Shaping a nanobody to the surface of a bacterial glutaredoxin

The glutaredoxin surface covered by this nanobody centers on a loop bearing a tryptophan and a proline. To one side lies a helix with polar and positively charged side chains, and to the other a strand and neighboring hydrophobic residues.

Target sequence: MLFMKGTPDMPRCGFSAQTVACLRDAGAEFGAMDILPDPRIRQTLSAHSGWPTIPQLFIDGQLVGGCDIVTELHESGQLRELVKAAA

Starting nanobody: QVQLVESGGGSVQAGGSLRLSCAASGYISSIEAIAWFRQAPGKGDERVAVIDSRDGFANYADSVKGRFTISQDNAKNTVYLQMNSLKPEDTALYYCASEKQGPYGGVKRNWGQGTQVTVSS

Co-folded model of the target and the binder:
């Protein structure tokens, strides 16, 4: 599950866009939640995860990271393994 | 490396206000968030507020919600904690930390040295 600014087909920030690109390149099928229409989504997410920035990627209910973490995992080949294992 | 210097602490009567400052220098491009922590005598650390350095989104601990406001001035690389309606239980060493996300909920922090806030009844 990816919490992001905008949607996968219309990202509203560069960090969200880069994260979507990495997930698609890794062959992931993922659900997405746009946090912009309802500010309570980000408020609740930040309180739950303990982290304030967007995007946030969750795999099996566990926070993996945001744009920089997902990009790093993708460049090392680890993101492909993570999304394959979760499928 | 990130260096953080806090200022603005002091003594105030209950019901009063103080504004703390956290000035960042050094490798500030690595900062994703700035948080304020406090340590009261005989207690563990409490993260009272955090601000997203990129877009200014802020979140607060329940103990300070509605009374404290975190804000930033990007031109000065400075984060503020406005503390209103202070109570004696807010007495603590207040310190800021820069935060960068690590994988799986990890957080890399650089800590300031702290500024004392004392609220007398």
């Amino acid at each position: 599950m990816l919490f992001m600014k905008g949607t996968p087909d219309m990202p509203r920030c560069g960090f969200s866009a880069q994260t979507v690109a990495c997930l698609r390149d890794a062959g992931a099928e993922f659900g997405a939640m746009d946090i912009l229409p309802d500010p309570r989504i980000r408020q609740t997410l930040s309180a739950h995860s303990g982290w304030p920035t967007i995007p946030q990627l969750f795999i099996d209910g566990q926070l993996v990271g945001g744009c920089d973490i997902v990009t790093e995992l993708h460049e090392s080949g680890q993101l492909r393994e993570l999304v394959k294992a979760a499928a | 490396q990130v260096q953080l210097v806090e200022s603005g602490g002091g003594s105030v009567q209950a019901g009063g206000s103080l504004r703390l400052s956290c000035a960042a220098s050094g490798y500030i491009s690595s900062i994703e968030a700035i948080a304020w922590f406090r340590q009261a005598p005989g207690k563990g650390d409490e993260r009272v507020a955090v601000i997203d350095s990129r877009d200014g989104f802020a979140n607060y601990a329940d103990s300070v919600k509605g009374r404290f406001t975190i804000s930033q001035d990007n031109a000065k690389n400075t984060v503020y904690l406005q503390m209103n309606s202070l109570k004696p239980e807010d007495t603590a060493l207040y310190y800021c930390a820069s935060e960068k996300q690590g994988p799986y909920g990890g957080v890399k922090r650089n800590w300031g040295q702290g500024t004392q806030v004392t609220v007398s009844s």

Residues are numbered sequentially along each chain, without an antibody numbering scheme. Each round edits the reference, the best design so far. All structures and effects described here are computed predictions about the interface, not measurements.

Round 1 combines R54D in CDR2 with Y104D in CDR3 and is predicted to be strongly damaging. In the reference, Arg54 rests on the target's Phe15 and forms a salt bridge with its Asp68, while Tyr104 lies against target Gln62 and Val64. The variant has no reliable binding pose. Both aspartates remove packing surface, and one may repel Asp68, but their effects cannot be separated.

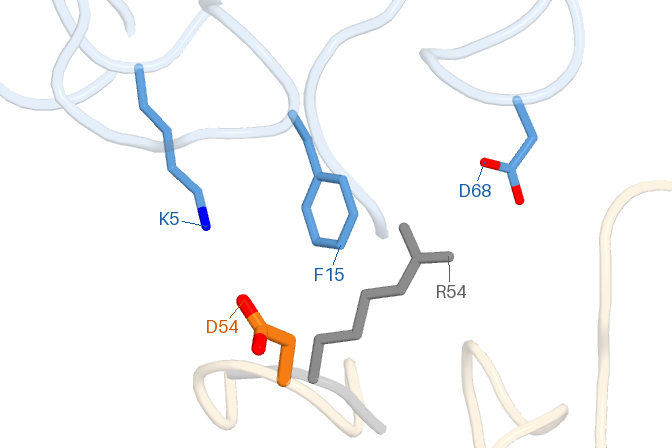
R54D near target Lys5, Phe15 and Asp68, with the old side chain in gray, the new one in orange and target residues in blue. Each close-up shows one of several predicted models, with close polar atoms joined by dashes; a bond that most other predictions lack is treated as absent in the text.

Round 2 makes F57E in CDR2, and the prediction is severe damage. Phe57 lies against the target's Arg42, Gln43, Ser46 and Pro52, whereas the glutamate variant cannot be placed with confidence. A negative charge near Arg42 apparently cannot replace a broad ring.

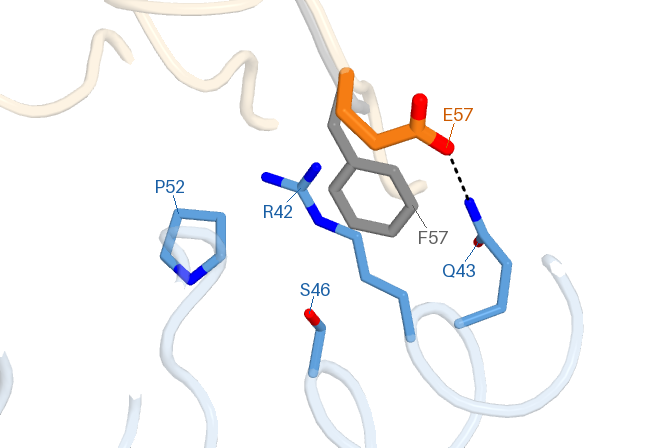
F57E with target Arg42, Gln43, Ser46 and Pro52.

In round 3, the CDR1 edit E32L is predicted to be damaging. Glu32 packs on the target's Trp51 but sits near the like charge of its Asp68. Leucine removes that charge, yet leaves the pose uncertain, which suggests that a nonpolar group is a poor neighbor for the aspartate.

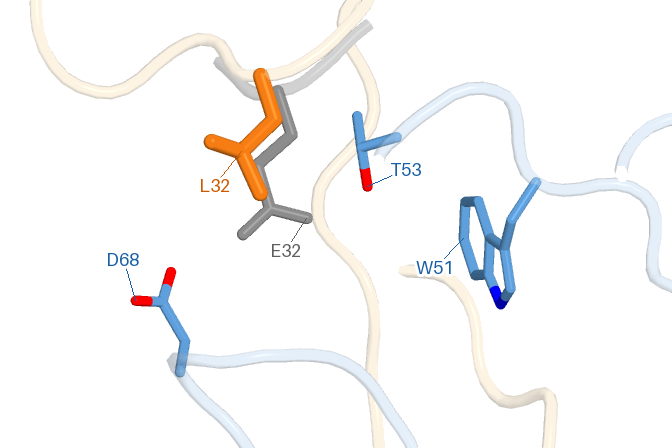
E32L with target Trp51, Thr53 and Asp68.

Round 4 tries E32V, also predicted to be damaging. The short valine only grazes the target's Trp51 and Thr53, and the binder's Asn59 loses its hydrogen bond to target Ser46. Lost packing may outweigh any relief from repulsion.

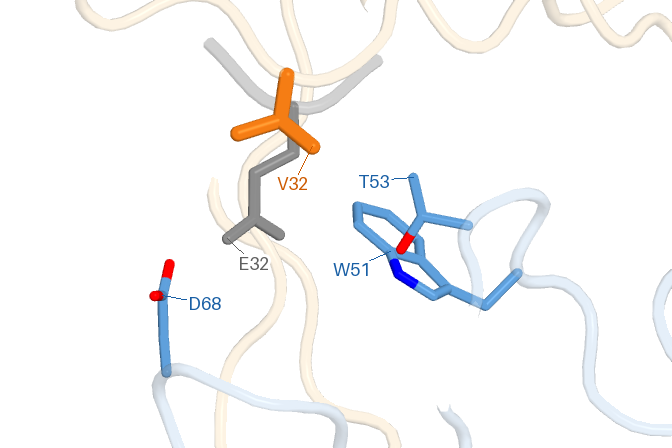
E32V with target Trp51, Thr53 and Asp68.

Round 5 brings V50W, R54V and Q101I together, with a strongly damaging predicted effect. In the reference, Val50 touches the target's Pro52, and Gln101 in CDR3 packs on target Trp51 and Gly65 while hydrogen bonding to the Gly66 backbone. No dependable pose emerges. Crowding by tryptophan or the loss of polar contacts at binder positions 54 and 101 could be responsible.

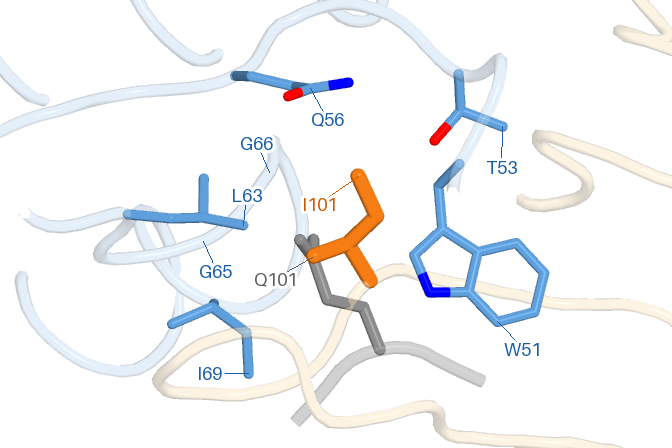
Q101I among target residues including Trp51, Leu63, Gly65 and Gly66.

A33I, F57N and Y104D, in round 6, are predicted to be very damaging. The binder's Ala33 only brushes target Trp51 and Pro52, so isoleucine adds bulk where the room is unknown, while the other edits remove two packing rings. With the pose unresolved, no single cause can be identified.

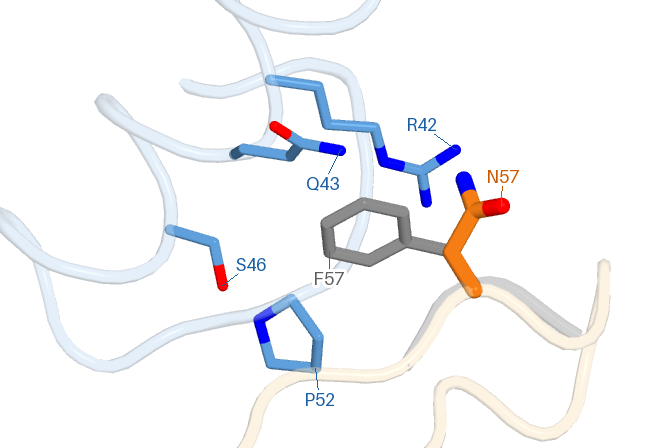
F57N, laid onto the earlier design's pose, with target Arg42, Gln43, Ser46 and Pro52.

Round 7 pairs E32Q with Y104W and is predicted to be advantageous. Gln32 keeps the packing on target Trp51 and turns a like-charge encounter with Asp68 into a hydrogen bond, which neither leucine nor valine could offer. Trp104 retains the backbone hydrogen bond with target Val64 and trades contact with Gln62 for the hydrophobic Leu73 and Leu82. Either edit may supply the gain, which comes despite loss of the bond from binder Asn59 to target Ser46. Both enter the reference.

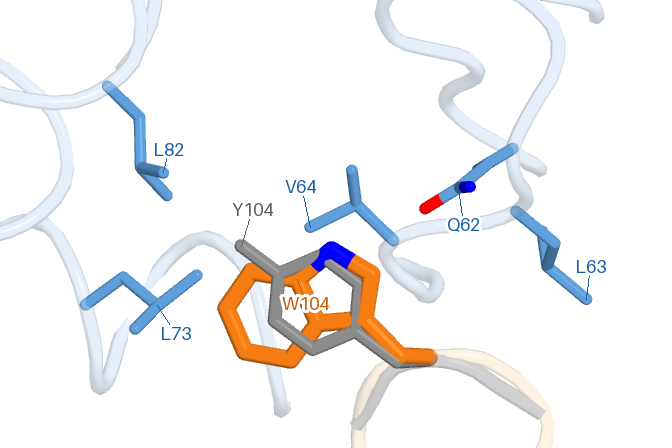
Y104W with target Gln62, Leu63, Val64, Leu73 and Leu82.

For round 8, R54I, F57Q and V107I, the predicted damage is large. The edits alter binder side chains that rest on the target's Phe15, its Arg42 helix and its Trp51, respectively, and the variant has no trustworthy pose. Losing the ring at position 57 is one plausible cause.

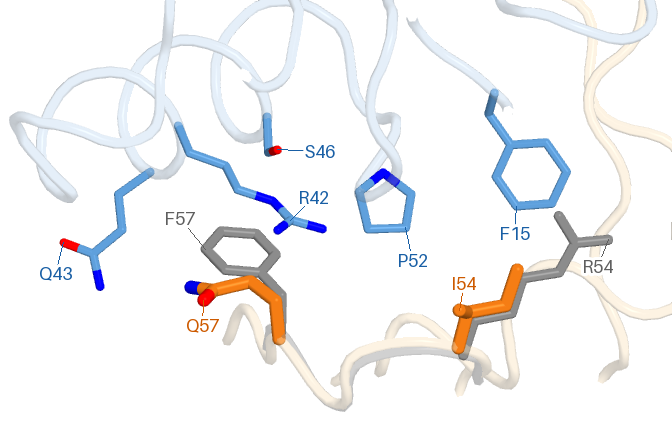
F57Q and R54I with target Phe15, Arg42, Gln43, Ser46 and Pro52.

Round 9, with D52L and G102A, is predicted to be heavily damaging. The binder's Asp52 forms a salt bridge with target Arg42 and packs on Thr53, while its Gly102 lightly touches target Val64 and Ile69. The new pose is uncertain, but leucine cannot form the salt bridge, a likely cost.

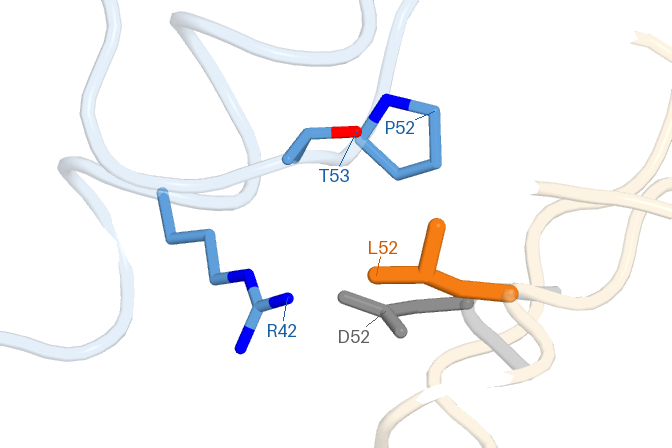
D52L with target Arg42, Pro52 and Thr53.

Severe damage is predicted for D55I and F57Y in round 10. The binder's Asp55 pairs with both Lys5 and Arg42 of the target, which isoleucine cannot do. Tyrosine preserves a ring at position 57, so the missing charge is the more obvious suspect, although no reliable pose is available to support this.

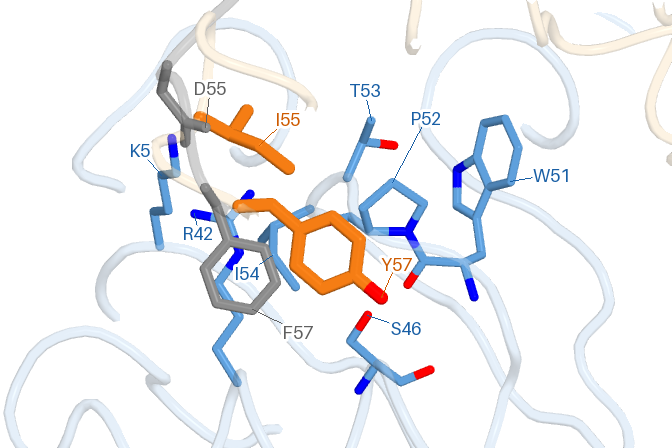
F57Y and D55I, laid onto the earlier design's pose, with target residues including Lys5, Arg42, Ser46 and Pro52.

Round 11 introduces R54F, F57W and G105I, a set predicted to be strongly damaging. The first two put new rings where the reference meets the target's Phe15 and Arg42 helix. The third replaces a glycine that just reaches target Leu63 and might crowd the strand or strain CDR3. The variant gives no convincing pose, leaving the cause open.

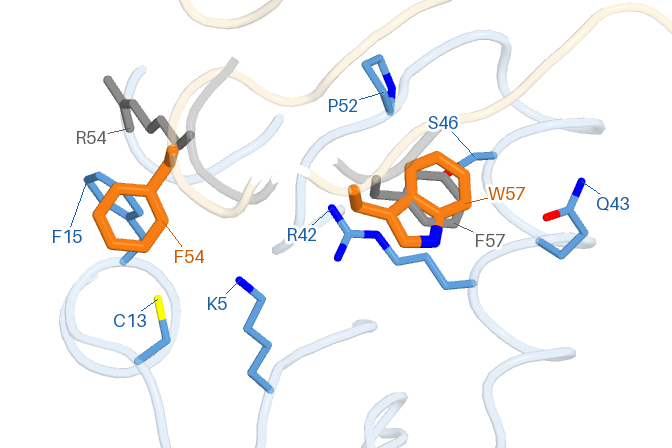
F57W and R54F with target residues including Phe15, Arg42, Ser46 and Pro52.

Round 12 makes Q101L, which is predicted to be strongly advantageous. Leucine gives up the hydrogen bond to the target's Gly66 backbone, but keeps Trp51 and Gly65 and adds Leu63. Elsewhere, binder Ala33 settles against target Trp51, and binder Asn59 shifts its hydrogen bond from the target's Gln43 backbone to Ser46. A well-fitted hydrophobic side chain seems worth more here than the polar bond, and Leu101 joins the reference.

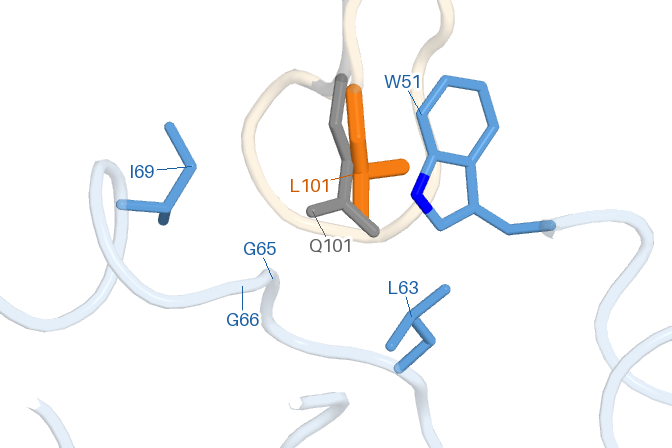
Q101L with target Trp51, Leu63, Gly65, Gly66 and Ile69.

In round 13, V50I with L101H is predicted to be very damaging. Ile50 packs on target Pro52 as valine did, but His101 keeps only Trp51, losing Leu63 and Gly65. The binder's Gln32 and Ala33 also slip off Trp51, though Ala33 and Asp52 gain contact with Pro52. The flat, more polar histidine probably fits poorly, but V50I may contribute.

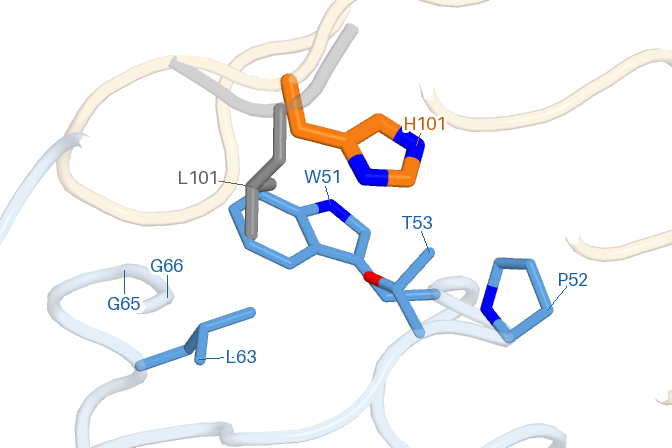
L101H with target residues including Trp51, Leu63 and Gly65.

Round 14 tests F57G and P103V, and large damage is predicted. Valine preserves proline's contact with the target's Ile69, whereas glycine abandons the patch under Phe57 and scarcely reaches target Arg42. The missing ring is the likelier explanation.

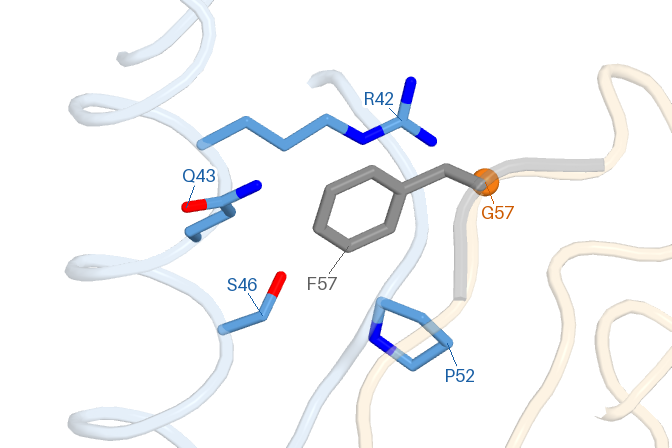
F57G with target Arg42, Gln43, Ser46 and Pro52.

R54Y, F57W and G102L together, in round 15, are predicted to be advantageous. Tyr54 rests on target Phe15, Trp57 covers the same target residues as phenylalanine, and Leu102 makes only slight contact with target Val64 and Ile69. Binder Leu101 now reaches Ile69 too, while Ala33 and Asn59 lose their contacts with target Trp51 and Ser46. These changes do not clearly explain the gain, but they show that Trp57 can be accommodated, so round 11 probably suffers from its other edits. All three edits pass into the reference.

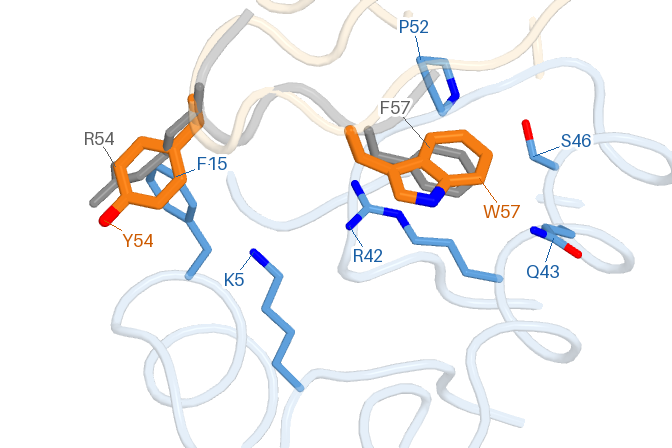
F57W and R54Y with target residues including Phe15, Arg42, Ser46 and Pro52.

Round 16 applies Y54R, W57D and P103T, which are predicted to be severely damaging. Arg54 and Thr103 maintain the contacts with target Phe15 and Ile69, although binder Leu101 loses Ile69. Asp57 gains a salt bridge with target Arg42 but leaves Gln43, Ser46 and Pro52. As with F57E, charge appears to be a poor exchange for aromatic coverage.

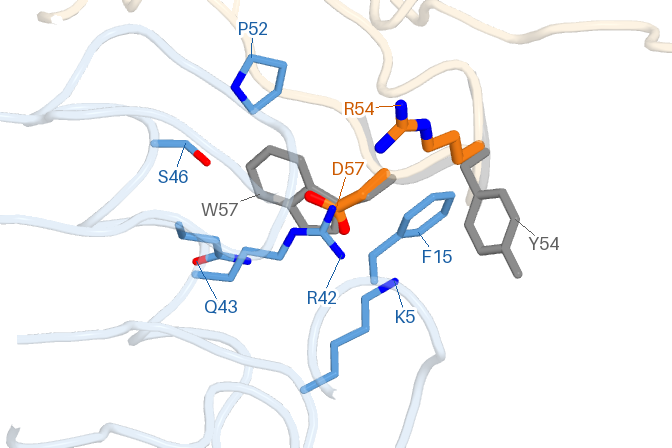
W57D and Y54R with target residues including Phe15, Arg42, Ser46 and Pro52.

Round 17 combines Y54M with L101V, and the predicted effect is strongly damaging. Methionine replaces the ring on target Phe15, and valine shortens the side chain spanning target Trp51, Leu63, Gly65 and Ile69. No firm pose is found. Valine may lack the necessary reach, but its effect is not isolated.

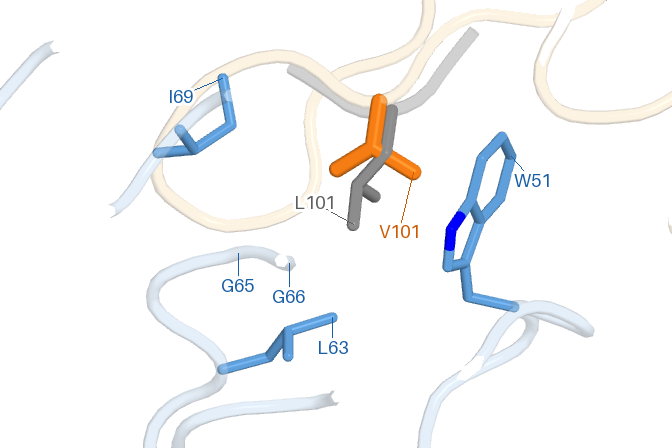
L101V with target Trp51, Leu63, Gly65, Gly66 and Ile69.

The best design overall comes from round 15 and carries E32Q, R54Y, F57W, Q101L, G102L and Y104W. Its interface is modelled with confidence and is predicted to be far better than that of the starting nanobody.

Final nanobody: QVQLVESGGGSVQAGGSLRLSCAASGYISSIQAIAWFRQAPGKGDERVAVIDSYDGWANYADSVKGRFTISQDNAKNTVYLQMNSLKPEDTALYYCASEKLLPWGGVKRNWGQGTQVTVSS

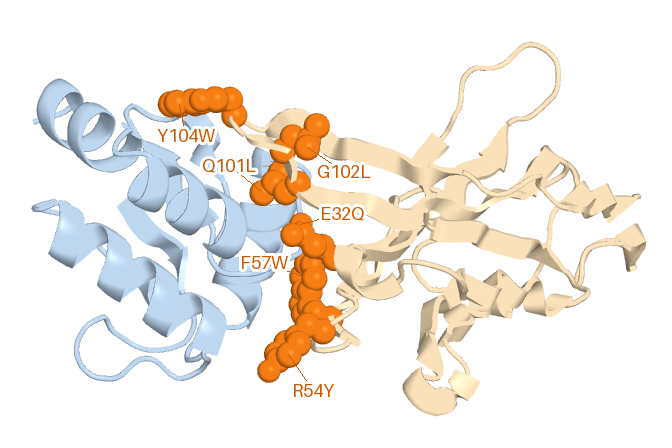
The final complex, with the target in pale blue, the binder in pale orange and side chains that differ from the start as orange spheres.

The predictions favor a binder that surrounds the target's Trp51, here with Gln32, Glu99, Leu101 and Val107. Leucine at binder position 101, reaching toward target Leu63 and Ile69, is the only gain traced to a single edit. Position 57 appears to need a broad aromatic ring over the target's Arg42 helix and Pro52. With less direct support, the predictions favor glutamine at 32 beside target Asp68, tyrosine at 54 on Phe15, and tryptophan at 104 against Val64 and Leu82, with the backbone at 104 and 105 hydrogen bonding to the target's strand. Aspartates at 52 and 55 supply partners for target Arg42 and Lys5.

The predictions argue against aliphatic side chains at binder position 32 and small or acidic ones at 57. On the weaker evidence of combined edits, they also disfavor removing either aspartate, placing one at 104, or replacing Leu101 with histidine or valine.